Side-chain substitutions in a nanobody against L-rhamnose mutarotase

The target is L-rhamnose mutarotase from Eubacteriales: MIRIGRTARLKPDGLEGYQRLHTAVWPQIKEVLKKAGIRNYSIFCADGLLFSYYEVEERNLGQIEKMWAENQICAEWEAEADRFREPWNPQTSQDIWKDMEPVFYLE

The starting nanobody, numbered sequentially along its chain, is: QVQLQESGGGLVQAGGSLRLSCAASGNGVSNYDMGWYRQAPGKEREFVAGIIVGRTVYADSVKGRFTISRDNAKNTVYLQMNSLKPEDTAVYYCAAFKQFRPGIYWGQGTQVTVSS

Backbone model:
Amino acid sequence: MIRIGRTARLKPDGLEGYQRLHTAVWPQIKEVLKKAGIRNYSIFCADGLLFSYYEVEERNLGQIEKMWAENQICAEWEAEADRFREPWNPQTSQDIWKDMEPVFYLE
Amino acid sequence: QVQLQESGGGLVQAGGSLRLSCAASGNGVSNYDMGWYRQAPGKEREFVAGIIVGRTVYADSVKGRFTISRDNAKNTVYLQMNSLKPEDTAVYYCAAFKQFRPGIYWGQGTQVTVSS
Repeated sequence: MIRIGRTARLKPDGLEGYQRLHTAVWPQIKEVLKKAGIRNYSIFCADGLLFSYYEVEERNLGQIEKMWAENQICAEWEAEADRFREPWNPQTSQDIWKDMEPVFYLE
Repeated sequence: QVQLQESGGGLVQAGGSLRLSCAASGNGVSNYDMGWYRQAPGKEREFVAGIIVGRTVYADSVKGRFTISRDNAKNTVYLQMNSLKPEDTAVYYCAAFKQFRPGIYWGQGTQVTVSS
């Protein structure tokens, strides 16, 4: 089981909409995350930044990409979330999440 | 906007080795995760190996036999395939992607055939 942390930028007025979107996450999205073996998926916000955390078996990382990238409902979900997020590199819409370096873990 | 070109496929006898290469180009390509998938006739495309969130990741069926590596200066990913088996016969596709984003950039594929 590996732990993954990522950070993203909210658009200036994006927090409320982003929070509202996540009060009722689509059941199909939750199903894909469960089938992918994603555990303890959490998103936090401070100072216009999002911080996501999840746990997954390392062997499932390629499976997750296939399940997410090939699922039209996931693409629609990402498009909704992108209404409130801003890419780190403004020249590409794919640069939403930046990988974070782990610093400390206590079981 | 990301382009991928595979090379290194071919015919090899069981127990042999091959090395696949994937040259990547495009804006920000060094920041993408990259990996290899394969598709045998009549089967779905399956994950083989990748460099994902800074980690080398392998499908169970190839672990210990295949090694993935990346040369960031050349934007090239390599798949060293050792101890090849007939069940490794497939078209091997290079991929570039980000976790939890729609869309995978695919190469055109390179055929690997392992004869018994």

Every complex described here is modeled, and every binding outcome is a prediction drawn from those models.

The first variant changes Val53 to Ile in CDR2 and Gln99 to Leu in CDR3. The model rates it more likely to bind, and it becomes the incumbent, the design to beat. Ile53 keeps valine's contacts with target Ile4 and Asp99 and also reaches Leu61. Leu99 retains the backbone hydrogen bond to target Arg6 and adds packing against Glu65. Extra nonpolar contact plausibly helps, though neither substitution can be credited alone.

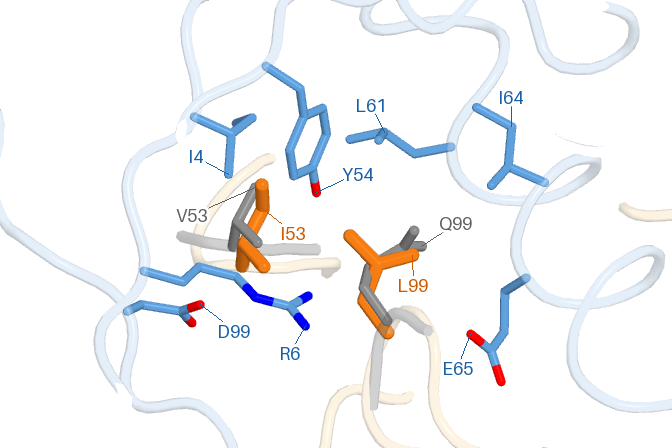
Val53 to Ile and Gln99 to Leu near target Ile4, Arg6, Leu61 and Glu65, with old side chains gray, new ones orange and target residues blue. These views use one predicted model apiece and draw its polar contacts as dashes; the text follows the consensus of the predictions, so the two can differ.

Combining Tyr32 to Phe, Phe97 to Met, Leu99 to Tyr and Arg101 to Lys makes predicted binding far less likely. Tyr99 gains contacts with target Tyr54, Leu61 and Ile64, but Lys101 loses arginine's salt bridges to target Glu78 and Asp82. Retaining the charge may not suffice without the broad guanidinium group, although the other substitutions could share the blame.

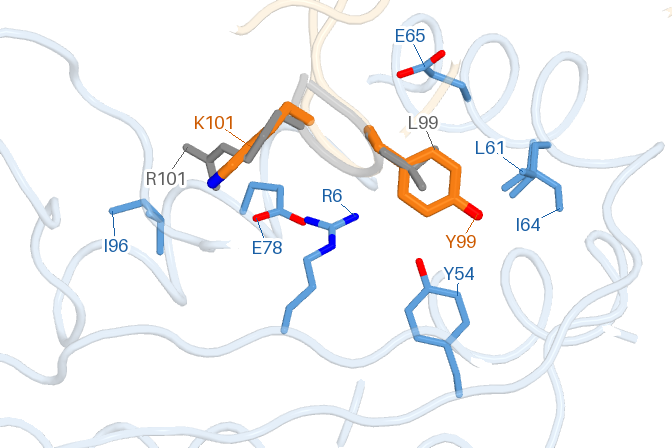
Leu99 to Tyr and Arg101 to Lys, with target Tyr54, Leu61, Glu78 and Ile96.

With Arg55 to Ser and Ile104 to Pro, the nanobody is much less likely to bind, by the model, which cannot place it reliably. In the incumbent, Arg55 forms a salt bridge with target Glu58, and Ile104 rests on target Glu65 and Ala69. Serine cannot form that bridge and proline restricts the backbone, so either could be responsible.

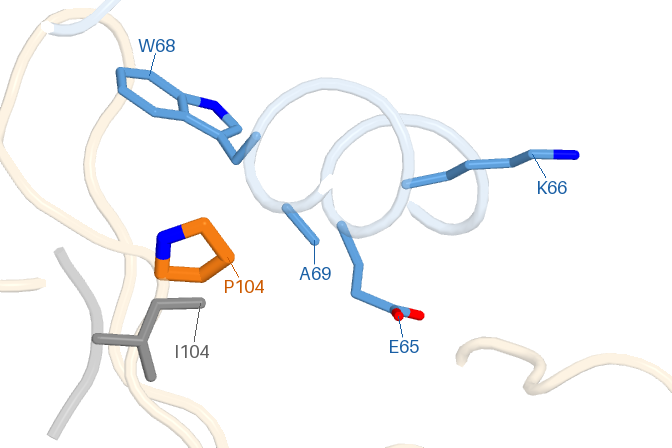
Ile104 to Pro beside target Glu65, Lys66, Trp68 and Ala69.

Ile104 to Phe alone lowers the predicted likelihood of binding. The ring meets the same target residues as isoleucine, Glu65 and Ala69. Elsewhere, binder Arg45 loses a backbone hydrogen bond to target Lys66 while binder Lys98 gains a salt bridge, leaving no clear explanation.

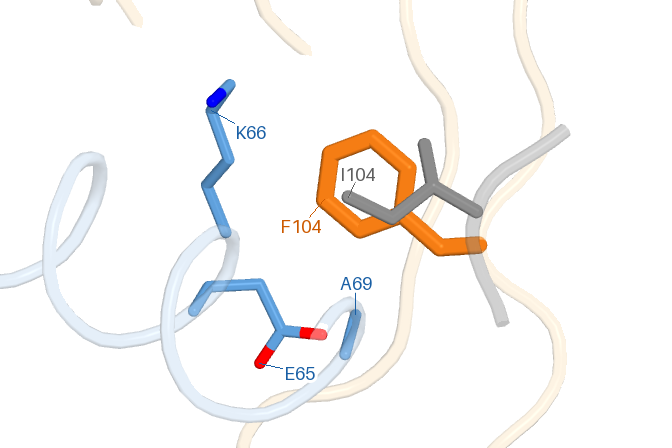
Ile104 to Phe beside target Glu65, Lys66 and Ala69.

Changing only Arg101 to Gln leaves the nanobody far less likely to bind in the model. Glutamine hydrogen-bonds to the target backbone at Gln94, Ile96 and Trp97, but the salt bridges to Glu78 and Asp82 disappear. Together with the lysine variant, this suggests that the acidic pair is best served by arginine.

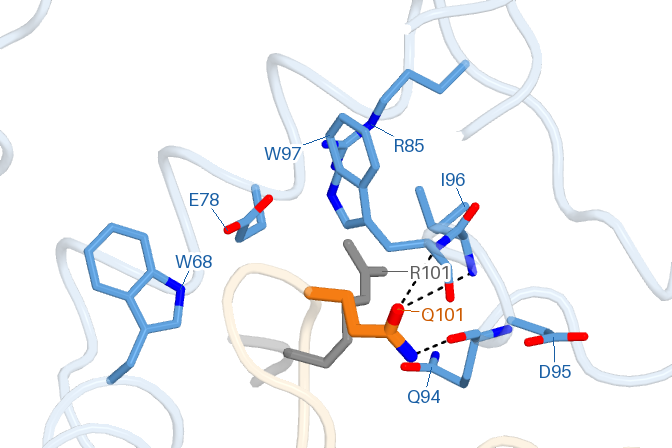
Arg101 to Gln among target Glu78, Gln94, Ile96 and Trp97.

A variant with Ile53 to Leu and Phe97 to Pro is predicted to be less likely to bind. Leu53 keeps target Ile4 but loses Leu61 and Asp99, while Pro97 still touches target Glu65. Leucine's different branching may fit less well, or proline may distort the base of CDR3.

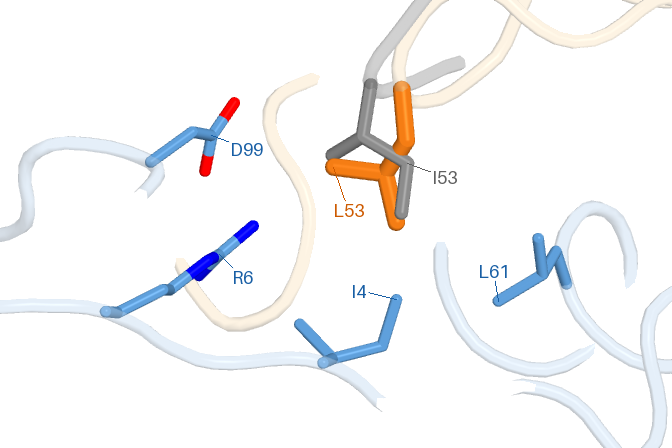
Ile53 to Leu near target Ile4, Leu61 and Asp99.

Asn31 to Ser, Leu99 to Phe, Phe100 to Leu and Ile104 to Phe together raise the modeled likelihood of binding, giving a new incumbent. Phe99 spreads across target Tyr54, Leu61 and Ile64. The smaller Leu100 keeps target Tyr54 and Trp68 but gives up Ile64 and several other contacts, and Ser31 only grazes target Asp95. Moving the ring from position 100 to 99 may fill this hydrophobic patch differently. Phe104, unfavorable alone, is carried forward with the group.

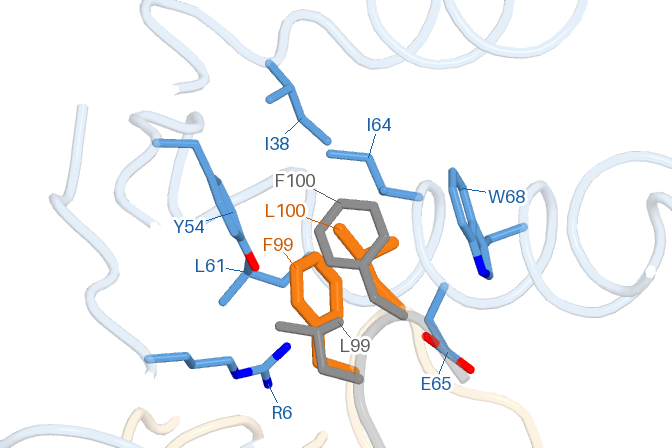
Leu99 to Phe and Phe100 to Leu against target Tyr54, Leu61, Ile64 and Trp68.

After Asp33 to Asn in CDR1, binding is much less likely, by the model. Neither side chain makes a lasting contact with the target, so the contacts do not explain the drop.

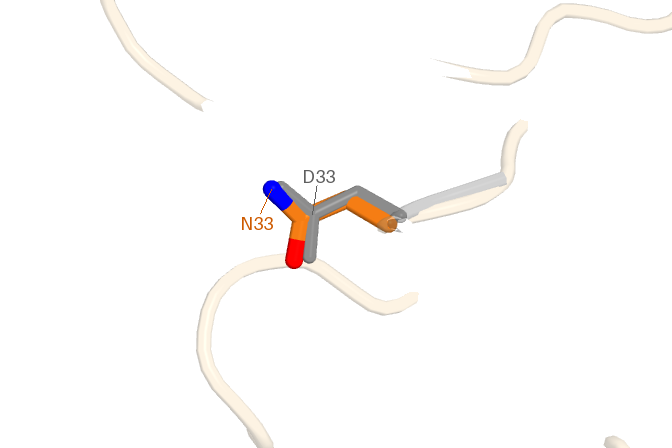
Asp33 to Asn, with no target residue near enough to draw.

The model finds binding less likely with Pro102 to Ala. Proline lies against target Glu78, whereas alanine touches Ala75 and makes a backbone hydrogen bond to Glu78. Neighboring binder Arg101 loses contact with target Trp97, so proline may help hold the loop in shape.

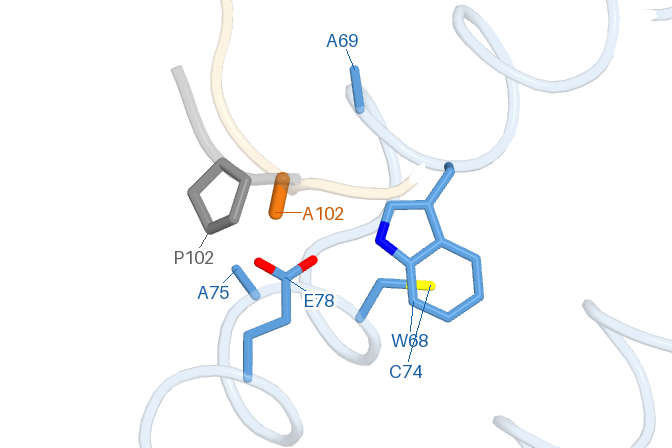
Pro102 to Ala near target Ala75 and Glu78.

Gly103 to Glu leaves the predicted likelihood of binding essentially unchanged, and the incumbent stays. Glycine has no persistent target contact, and glutamate merely brushes target Glu65 and Gln94, consistent with a position at the edge of the interface.

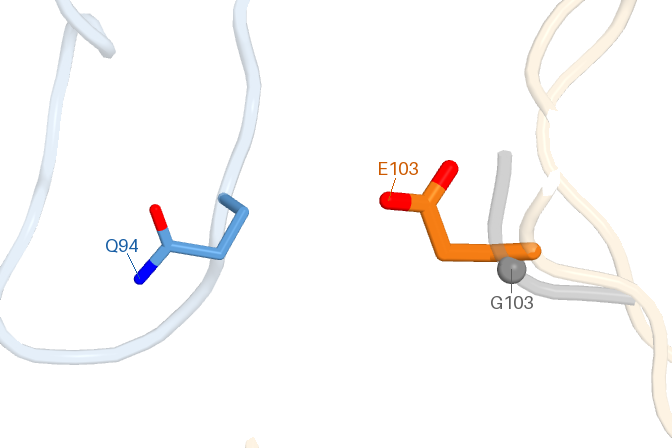
Gly103 to Glu near target Gln94.

Pairing Lys98 to Gln with Phe99 to Tyr makes the nanobody far less likely to bind, according to the model. Neutral Gln98 forfeits the salt bridge to target Asp95, and Tyr99 loses contact with target Ile64. The missing charge and a hydroxyl introduced into a hydrophobic patch are both plausible costs.

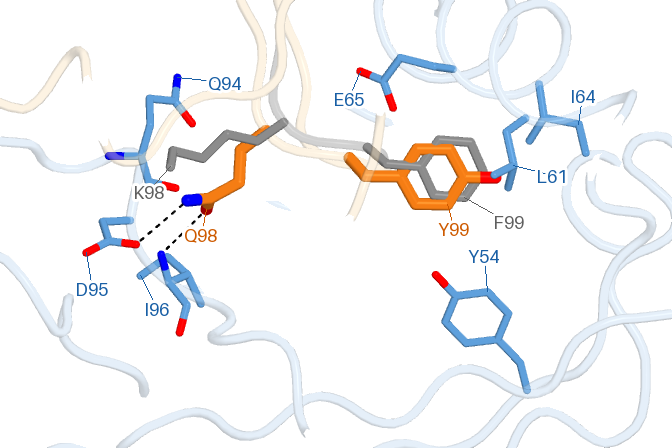
Lys98 to Gln and Phe99 to Tyr, with target Tyr54, Ile64 and Asp95.

Asp33 to Asn, this time with Phe99 to Leu, is more likely to bind, by the model, and takes over as incumbent. Leu99 trades the ring's contacts with target Tyr54, Leu61 and Ile64 for one with Ile4, and binder Leu100 now reaches target Ile38. Asn33 only skims target Asp99. Because Asn33 fared poorly alongside Phe99, the comparison favors leucine at position 99 when asparagine is present, even though it touches less of the target.

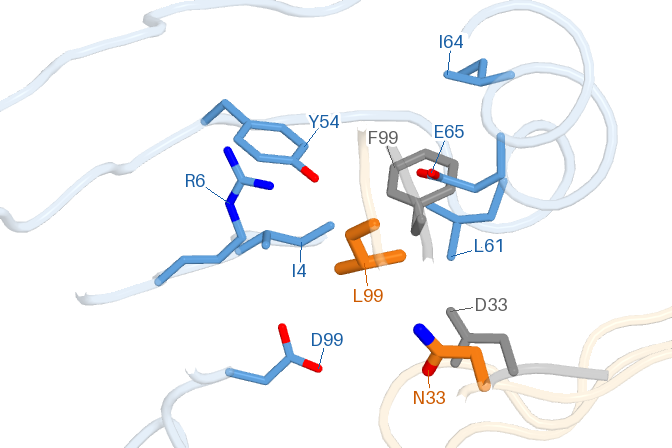
Asp33 to Asn and Phe99 to Leu, with target Ile4, Tyr54, Leu61 and Asp99.

On this background, Gly103 to Glu makes binding more likely in the model and joins the incumbent. Glu103 has no stable target contact, but binder Ser31 gains a hydrogen bond to target Asp95, and binder Arg101 regains target Trp97. The effect may be indirect, through loop shape, and it depends on context, since the same substitution was neutral earlier.

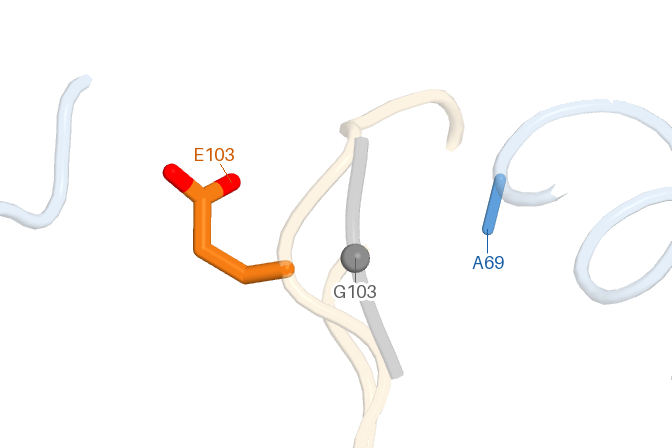
Gly103 to Glu near target Ala69.

Predicted binding becomes far less likely with Pro102 to Leu and Phe104 to Gly. Leu102 keeps target Glu78 and adds Ala75, but Gly104 abandons the ring's contacts with target Glu65, Lys66 and Ala69. Binder Tyr37 also stops packing against this helix. Lost coverage and a more flexible CDR3 may both contribute.

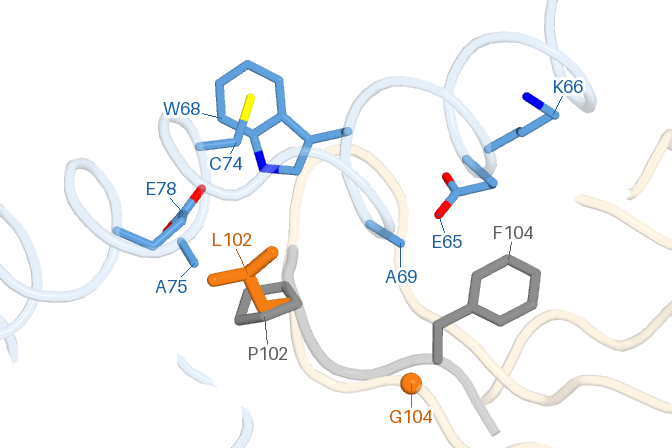
Pro102 to Leu and Phe104 to Gly along target Glu65, Ala69, Ala75 and Glu78.

Gly28 to Ser in CDR1 is about as likely to bind as the incumbent, by the model, and is not kept. Glycine's faint contact with target Thr92 and Ser93 disappears, as does the hydrogen bond from binder Ser31 to target Asp95. Neither appears essential.

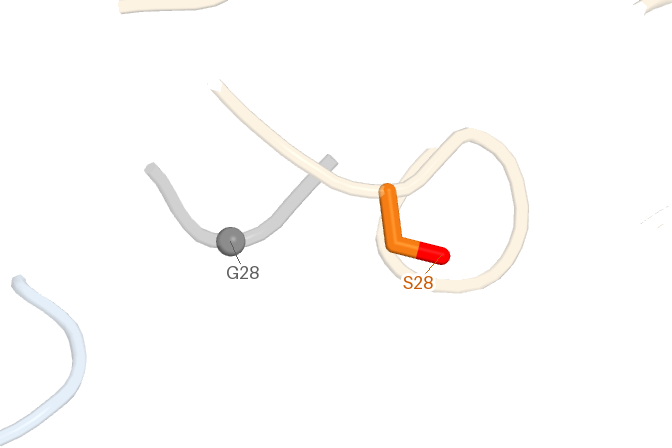
Gly28 to Ser, with the old binder laid onto the new pose and no target residue near enough to draw.

Ser31 to Thr with Tyr32 to Phe also makes little difference to the prediction, so the incumbent stands. Threonine preserves the hydroxyl and the hydrogen bond to target Asp95, while neither ring at position 32 engages the target consistently.

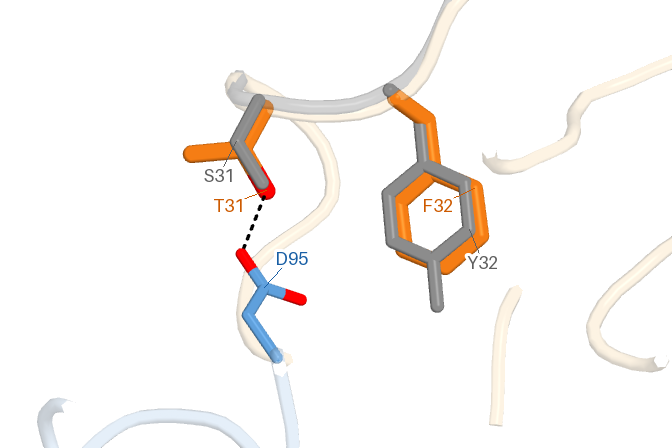
Ser31 to Thr and Tyr32 to Phe near target Asp95.

Gly28 to Leu together with Leu99 to Phe is judged by the model much less likely to bind. Leu28 finds no lasting partner. Phe99 returns to target Tyr54, Leu61 and Ile64, but binder Arg101 loses target Trp97 and binder Phe104 loses target Lys66. This echoes the earlier poor pairing of Phe99 with Asn33, although Leu28 may also matter.

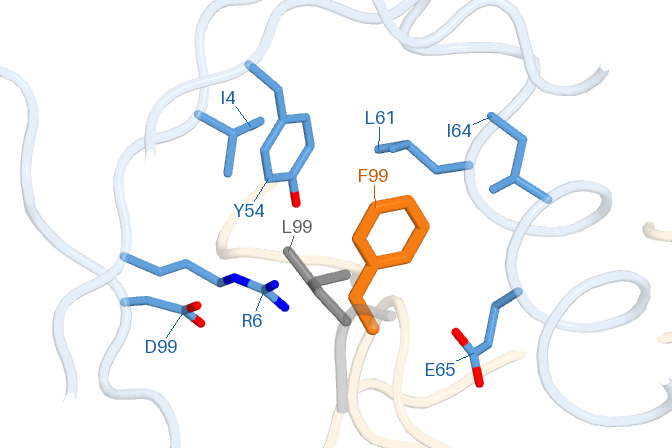
Leu99 to Phe among target Ile4, Tyr54, Leu61 and Ile64.

A variant carrying Tyr32 to Lys, Phe97 to Tyr, Leu100 to Val and Phe104 to Arg is far less likely to bind, by the model, and its placement is too uncertain to read contacts. Valine may be too short to reach target Ile38, Tyr54 and Trp68 as Leu100 does, and Arg104 would bring positive charge near target Lys66. No single cause can be isolated.

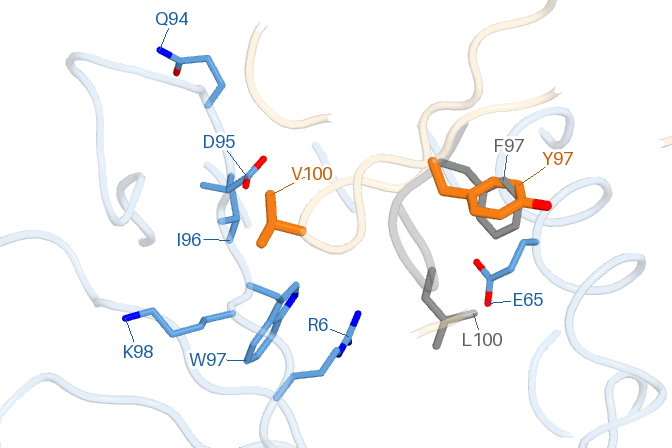
Leu100 to Val and Phe97 to Tyr, laid onto the earlier design's pose, near target Arg6, Glu65 and Trp97.

Leu99 to Ile leaves modeled binding about as likely as before, and leucine stays. Isoleucine keeps the backbone hydrogen bond to target Arg6 and the contact with Glu65, while packing against Arg6 in place of Ile4. Either aliphatic shape seems acceptable here.

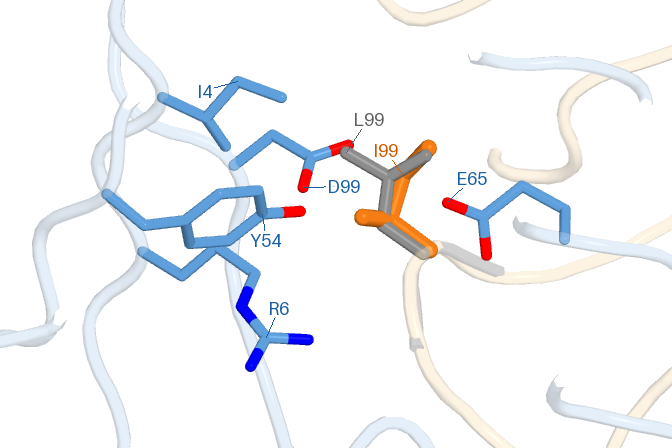
Leu99 to Ile near target Ile4, Arg6 and Glu65.

The best design overall carries Asn31 to Ser, Asp33 to Asn, Val53 to Ile, Gln99 to Leu, Phe100 to Leu, Gly103 to Glu and Ile104 to Phe. The model places it confidently and finds it far more likely to bind than the starting nanobody.

Its sequence is: QVQLQESGGGLVQAGGSLRLSCAASGNGVSSYNMGWYRQAPGKEREFVAGIIIGRTVYADSVKGRFTISRDNAKNTVYLQMNSLKPEDTAVYYCAAFKLLRPEFYWGQGTQVTVSS

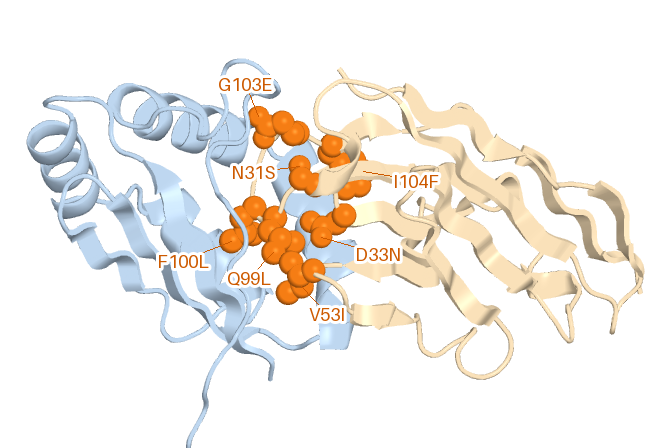
The final complex, with the target pale blue, the binder pale orange and side chains that differ from the start as orange spheres.

Against this target, the predictions favor a hydrophobic center flanked by salt bridges, supplied largely by CDR3. The clearest preference is for arginine at binder position 101, facing target Glu78 and Asp82, with proline next to it at 102. Binder Lys98 and Arg55, paired with target Asp95 and Glu58, also appear worth keeping, though neither was changed alone. In the center, the predictions favor leucine or isoleucine at binder position 99, and the best design has Leu100 against target Ile38, Tyr54 and Trp68, and Ile53 against target Ile4. Binder Tyr37, Phe97 and Phe104 cover the target helix around Glu65 and Lys66. Binder positions 28, 31 and 32 tolerate conservative changes, while the benefits of Asn33 and Glu103 depend on the surrounding sequence. The predictions argue against removing the salt bridges, replacing Pro102, combining an aromatic ring at 99 with Asn33 and, more tentatively, placing glycine, proline or arginine at 104.